Designing a minibinder against an alcohol dehydrogenase domain protein

The target is the alcohol dehydrogenase catalytic domain-containing protein from Methanomassiliicoccus luminyensis.

Target sequence: MMRSTAGEIPRPRSAGTMKALVAYPPNRGSVVLEERPIPSPGPGQALLSVVRVGIDGTDMEIGEGVYGAPPEGERGLIIGHEALARVEEVGGGVTNVKAGDLVVPTVRRPCPENCINCRSGEMDRCRTGHYREHGIHMLHGFAAEKGLTDAKYLVKA

Starting binder: GRKYYYWYIILLLSRGDKQPIIIRVKSEKKLTFEDIDKIAEKYLKDNNINLKLEDFVVIPFGIKEEN

A model of the two together, with the target as the first chain:
């Protein structure tokens, strides 16, 4: 594997990677097209092949470093929160969707602490600040070839 | 009121080693996903690109601009 060089020049993709649009909040900057590892679905998860994703003002603010945060321990955030996708693979225990299904992932997820507001579905009032939003806050989005989400949050189209 | 135009950059993100395709569109109205798909399909056809729209992730960026 060759070391990354200064100045981005397009190159053939590495095996097991995908293209993704990545922002680096809170750093001011543009969204960057990067190669990222293809995630694998664990129990209860689905790997999605993205069909389309909408980009709006929220995504622009994230790119400008005004809004959003990457997943814990990471510097970059794959943006994109309004997606249509097709299920590619499901992890163990998934029964509500199967490979081939056309789906829309919902965006918000409860904080790991499952505070009273997250538990009641009011994640925008999260008591811990650890709620998650695909492509916005602490959870990678869908402006990529593929995305990963808990299957229970998928809505069949 | 003021008249607005919508600039779209439609990014077709390929699922392989091929480079992404960038389509620039100016429109007097906000485009639907169906409009975006039709524009992209026409672009592929007009440019003799032997790939289907489903071979890409379709990513429109729309910017409202006051004229």
């Amino acid at each position: 594997m060759m070391r990354s060089t200064a100045g981005e020049i397009p190159r053939p993709r590495s095996a097991g990677t995908m293209k993704a649009l990545v922002a680096y909040p809170p750093n001011r900057g543009s969204v960057v097209l990067e190669e990222r590892p293809i995630p694998s679905p664990g129990p209860g998860q689905a790997l999605l092949s993205v069909v389309r994703v909408g980009i709006d003002g929220t995504d622009m603010e994230i790119g400008e470093g005004v809004y959003g945060a990457p997943p814990e321990g990471e510097r970059g955030l794959i943006i994109g929160h309004e997606a249509l996708a097709r299920v590619e693979e499901v992890g163990g225990g998934v029964t509500n969707v199967k490979a081939g299904d056309l789906v829309v992932p919902t965006v918000r997820r409860p904080c790991p602490e499952n505070c009273i507001n997250c538990r009641s579905g009011e994640m925008d009032r999260c008591r811990t600040g650890h709620y998650r939003e695909h492509g916005i806050h602490m959870l990678h989005g869908f402006a990529a070839e593929k995305g990963l989400t808990d299957a229970k949050y998928l809505v069949k189209a | 009121g003021r008249k607005y135009y919508y600039w779209y950059i439609i990014l077709l993100l390929s699922r392989g080693d091929k480079q992404p395709i960038i389509i620039r569109v100016k429109s007097e109205k906000k485009l639907t996903f169906e409009d975006i798909d039709k524009i992209a399909e026409k672009y592929l056809k007009d440019n003799n690109i032997n790939l289907k729209l489903e071979d890409f992730v379709v990513i429109p960026f729309g910017i409202k601009e006051e004229n």

Every structure and every change in binding described here is a computer prediction, not a laboratory measurement.

1. V57, on the binder's third strand, rests against target V50. Is V57W predicted to bind better or worse than the starting design? Far worse. The variant has no reliable placement on the target, probably because tryptophan is too bulky for the space valine fills. The start remains the working design.

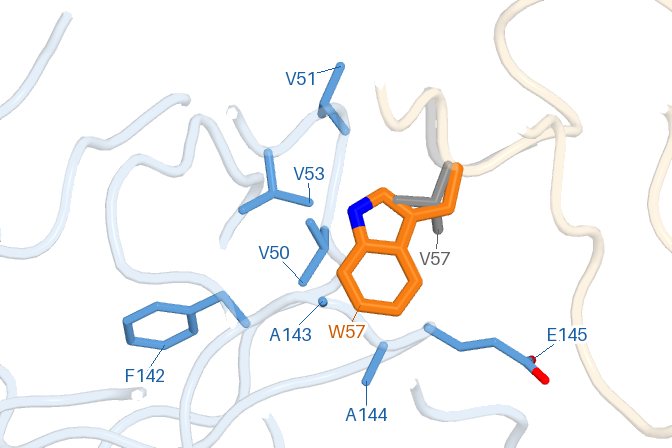
V57W laid onto the earlier design's pose, with the old side chain gray, the new one orange and target residues, including V50, V51 and A144, blue. Each close-up shows one of several predicted models, with close polar atoms joined by dashes; the discussion ignores those that don't recur across predictions.

2. On the same strand, binder F56 grazes target V51, and binder F61 lies against target I55. What do F56M and F61Y together do to predicted affinity? They reduce it, and neither is kept. No trustworthy bound structure emerges. A hydroxyl may be unwelcome beside the nonpolar target I55, but either swap could be responsible.

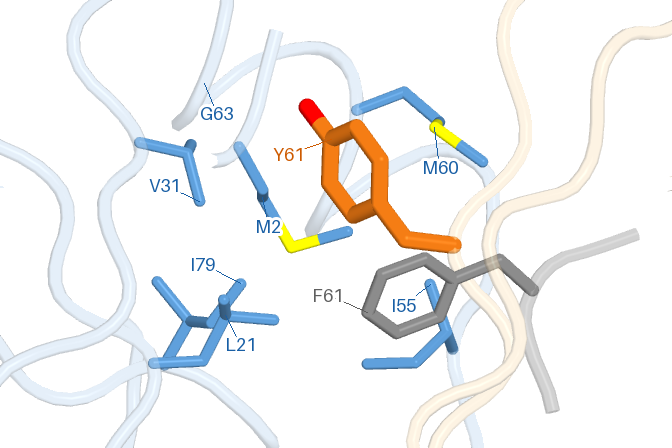
F61Y, shown with target L21, I55 and M60.

3. Binder L13, on the first strand, touches target K19, L33 and A144, while binder loop residue D17 leans on target R13 and hydrogen bonds to its backbone. What happens to binding with L13I and D17V? It is predicted to go down, so the working design stands. The binder's placement is uncertain. Isoleucine branches closer to the backbone and valine's side chain cannot hydrogen bond, and either difference might matter.

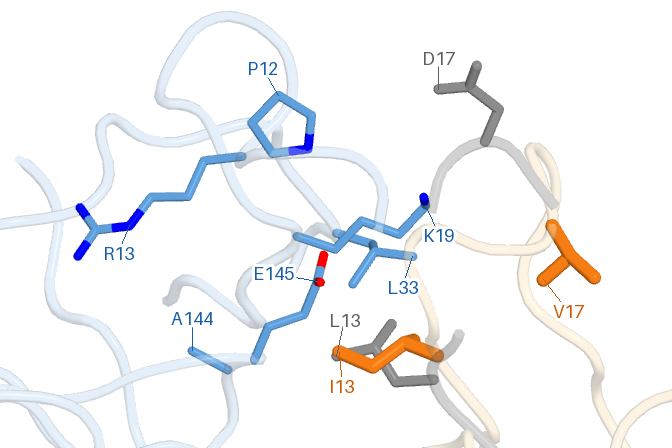
L13I and D17V, shown with target R13, K19, L33 and A144.

4. Binder loop residue R15 hydrogen bonds to target S49 and the backbone of target V50 and E145, and its own backbone bonds to target R13. With R15K, is modelled binding tightened or loosened? Greatly loosened, with no dependable pose, and arginine stays. Lysine keeps the positive charge, so the site probably needs arginine's reach and its broad, hydrogen-donating tip.

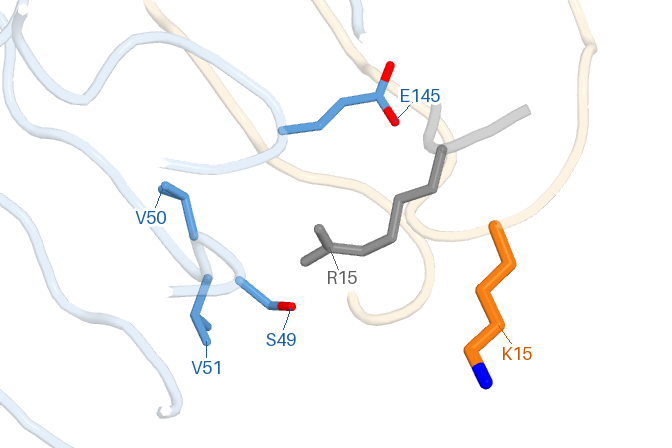
R15K, shown with target S49, V50 and E145.

5. Binder loop residue Q19 touches target P10, and binder V57 touches target V50. True or false: Q19Y with V57W is expected to favor binding over the working design. False; the pair strongly disfavors it in the prediction and is dropped. The complex is too uncertain to interpret. V57W alone also fares very badly, so this says little about Q19Y.

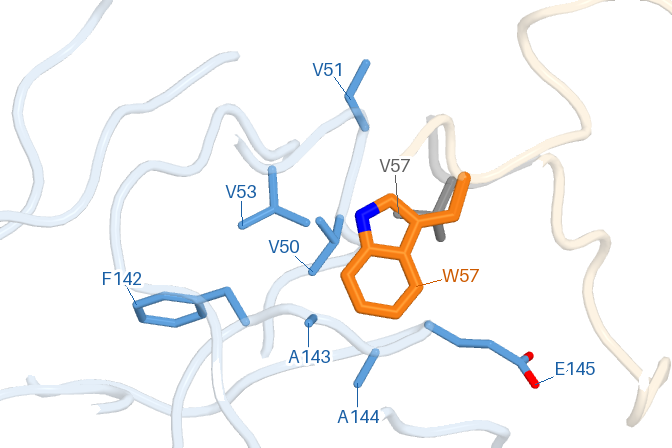
V57W laid onto the earlier design's pose, near target V50, V53 and A144.

6. Binder D17 contacts target R13, and binder I59, on the third strand, nestles against target V53 and I55. Do D17E and I59F leave predicted binding better or worse? Far worse, and both are discarded. No credible pose shows why. A rigid ring may crowd the place where isoleucine fits, though the longer acid in the loop could also contribute.

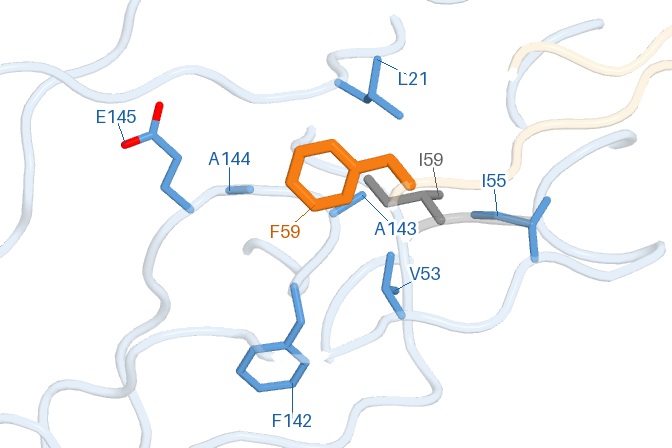
I59F, shown with target L21, V53, I55 and A143.

7. Binder L11, on the first strand, meets target L21, while binder V57 sits on target V50. What happens to binding in the L11K and V57Y variant? It is predicted to fall sharply, leaving the working design unchanged. The binder cannot be placed reliably. A charge at a nonpolar contact and another large ring at position 57 are both plausible causes.

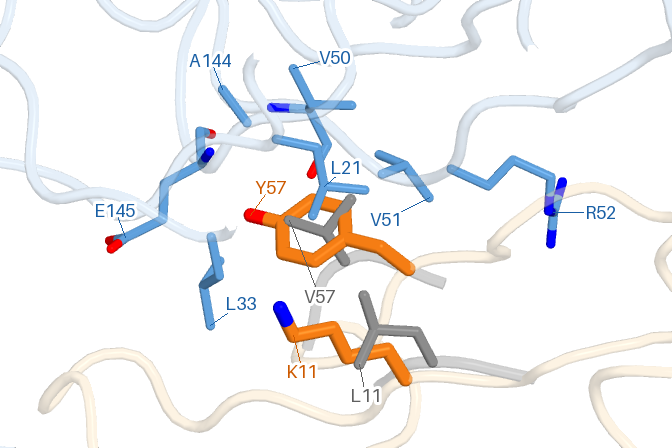
V57Y and L11K laid onto the earlier design's pose, near target L21, L33 and V50.

8. Binder D17 bonds to the backbone of target R13, whereas binder R24, on the second strand, has no lasting target contact. With D17G and R24K, is computed binding tightened or loosened? Loosened, and neither swap stays. The bound arrangement is unclear. Glycine is the likelier cause, since it removes a contacting side chain and makes loops more flexible, but it is not tested alone.

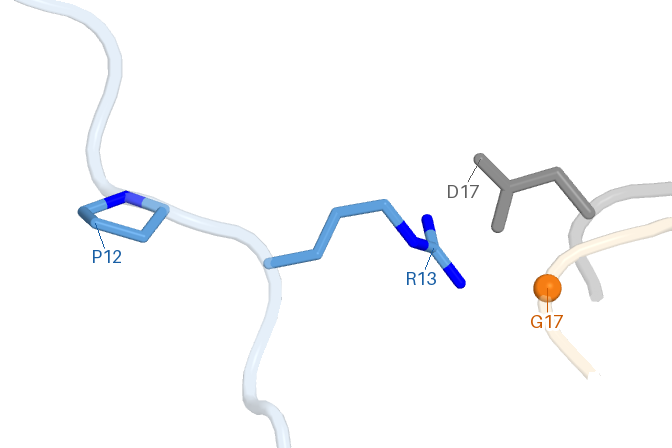
D17G, shown with target P12 and R13.

9. Binder E41, in the first helix, makes no regular contact with the target, and binder P60, on the third strand, only brushes target V53 and I55. True or false: E41L with P60S is predicted to favor binding. True, and this becomes the working design. S60 forms backbone-to-backbone hydrogen bonds with target V53 and I55. Binder F61 now reaches target M60, while binder L13 loses touch with target A144. Serine has the backbone NH that proline lacks, which probably extends the pairing between binder and target strands, although E41L may contribute too.

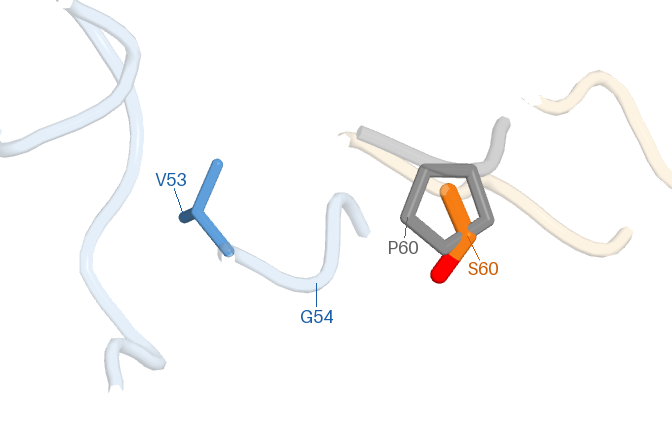
P60S, shown with target V53 and G54.

10. Binder D17 now only skims target R13 and K19, and binder F33, in the first helix, lies against target R52. Are D17E and F33Q expected to leave binding better or worse? Far worse, so both are set aside. No convincing pose remains. Losing an aromatic face against the arginine may be costly, but D17E also appears in variant 6 and cannot be cleared.

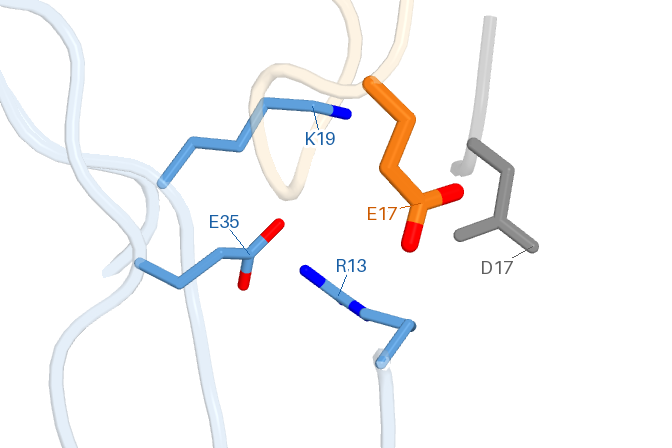
D17E laid onto the earlier design's pose, near target R13, K19 and E35.

11. Binder L13 touches target K19 and L33, and binder F61 touches target I55, D56 and M60. What do L13F and F61Y do to predicted affinity? They cut it steeply and are not kept. With the binder's position unresolved, crowding at 13 and added polarity at 61 are only guesses. Both variants containing F61Y lose ground, but each carries another swap.

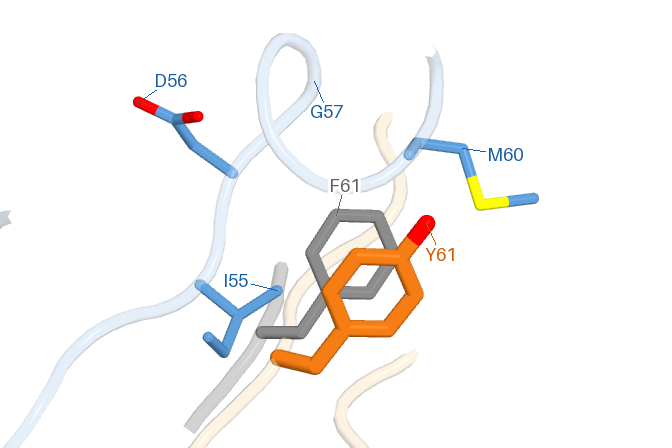
F61Y, shown with target I55, D56 and M60.

12. Binder F33 rests its ring on target R52. What happens to binding in the F33Y variant? It is predicted to go up, and the swap joins the working design. Y33 keeps the contact with target R52 and also reaches target G54. The gain belongs to this swap alone, probably because tyrosine preserves the ring while extending farther over the target strand.

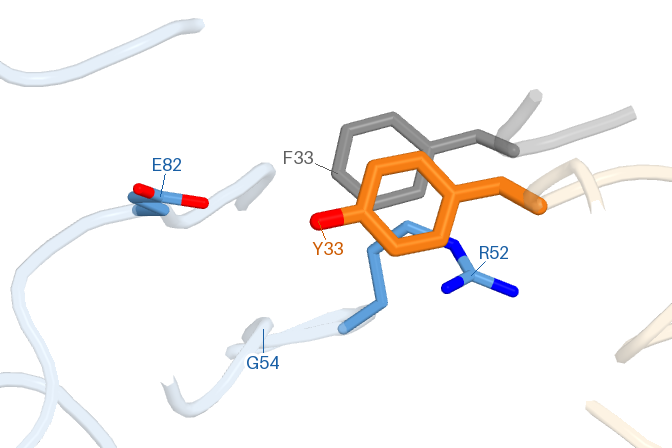
F33Y, shown with target R52, G54 and E82.

13. Binder loop residue P20 sits against target L33, while binder I39, in the first helix, has no consistent target partner. With P20N and I39V, is modelled binding tightened or loosened? Tightened, and both enter the working design. N20 trades the nonpolar contact for a hydrogen bond to target K19, and V39 still has no regular partner. The new bond is a plausible reason, though an indirect effect of I39V is possible.

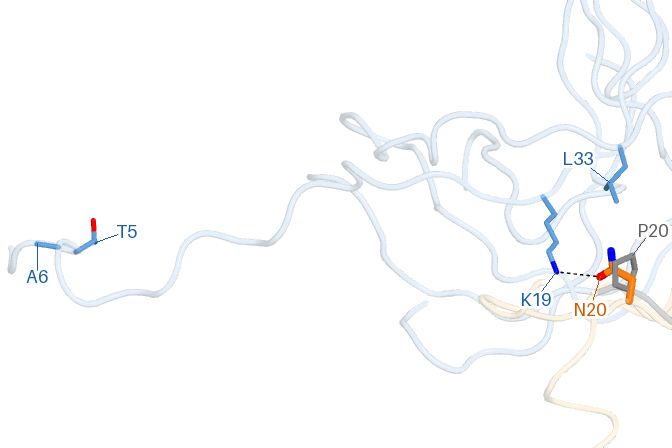
P20N, shown with target K19 and L33.

14. Binder D17 now hydrogen bonds through its backbone to target K19, and binder G62, on the third strand, lightly touches target I55. True or false: D17A with G62A is expected to favor binding. False; predicted binding is far weaker, with no reliable pose, and the pair is dropped. The earlier contacts do not explain this well, since alanine could make the same backbone bond. Aspartate's charge or glycine's small size and flexibility may matter.

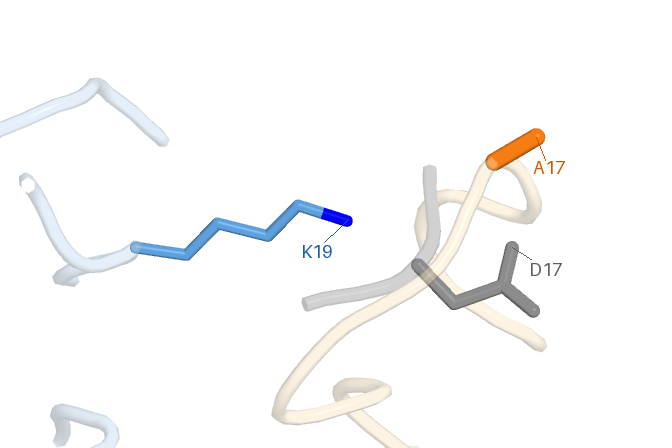
D17A, shown with target K19.

15. Binder N20 hydrogen bonds to target K19, and binder V57 rests on target V50. Do N20Y and V57L leave predicted binding better or worse? Worse, so the working design holds. Y20 lies against target L33 and gives up the hydrogen bond. L57 touches target V50, R52 and A144, while binder L13 loses a contact with target A144 that it had regained. The missing bond, or leucine intruding on its neighbor, may outweigh the wider contact at 57.

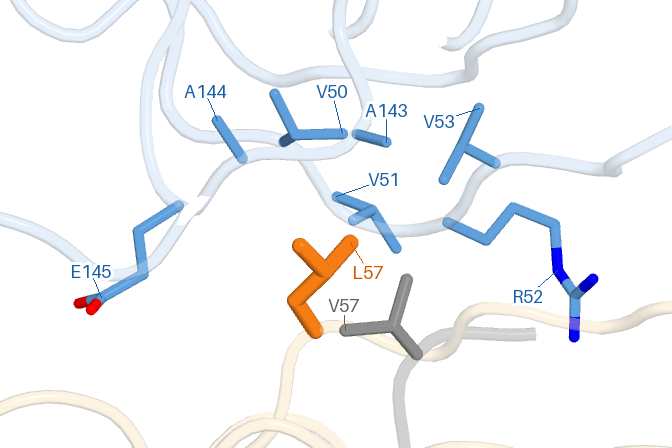
V57L, shown with target V50, R52 and A144.

16. In the working design, binder Y33 covers target R52 and G54 and also hydrogen bonds to target E82, while binder F61 spans target I55 and M60. What do Y33F and F61I do to computed affinity? They reduce it, and neither is kept. F33 touches only target R52, and I61 only target I55. Variant 12 suggests that removing the hydroxyl accounts for some of the loss, and the shorter reach at 61 may add to it.

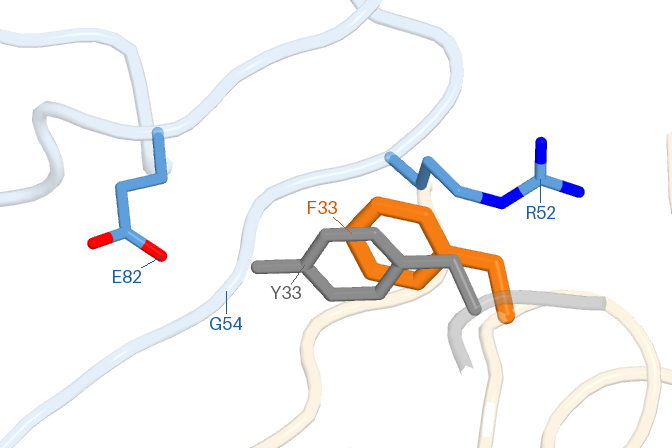
Y33F, shown with target R52, G54 and E82.

The best design overall is variant 13, which carries P20N, F33Y, I39V, E41L and P60S. It is predicted to bind far better than the start, and its interface is modelled with confidence.

Final binder: GRKYYYWYIILLLSRGDKQNIIIRVKSEKKLTYEDIDKVALKYLKDNNINLKLEDFVVISFGIKEEN

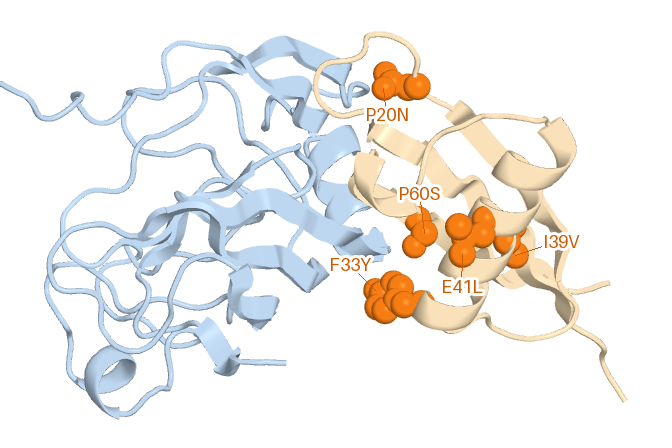
The whole final complex, with the target pale blue, the binder pale orange and the side chains that differ from the start as orange spheres.

The predictions favor a binder whose third strand pairs with target V51, V53 and I55 through the backbones of binder V58 and S60, so position 60 seems to need a free backbone NH. Nonpolar binder side chains surround this pairing: a compact V57 on target V50, I59 among target L21, V53, I55 and A143, and an aromatic F61 across target I55 and M60. Binder L11 and L13 extend the patch over target L21, L33 and A144.

Among the polar contacts, the predictions favor arginine at binder position 15, bonding to target S49 and the backbone of target V50, and tyrosine at 33, lying on target R52 and bonding to target E82. Binder S14, D17 and N20 hydrogen bond to target K19. Binder D37 and K18 form salt bridges with target R52 and E35 respectively, though no swap tests them.

The clearest things to avoid are tryptophan at binder position 57 and lysine at 15. Less certainly, because the evidence comes from paired swaps, the predictions also discourage other large residues at 57, rings at 13 or 59, a charge at 11, glutamine at 33, and replacing binder D17, F61 or G62.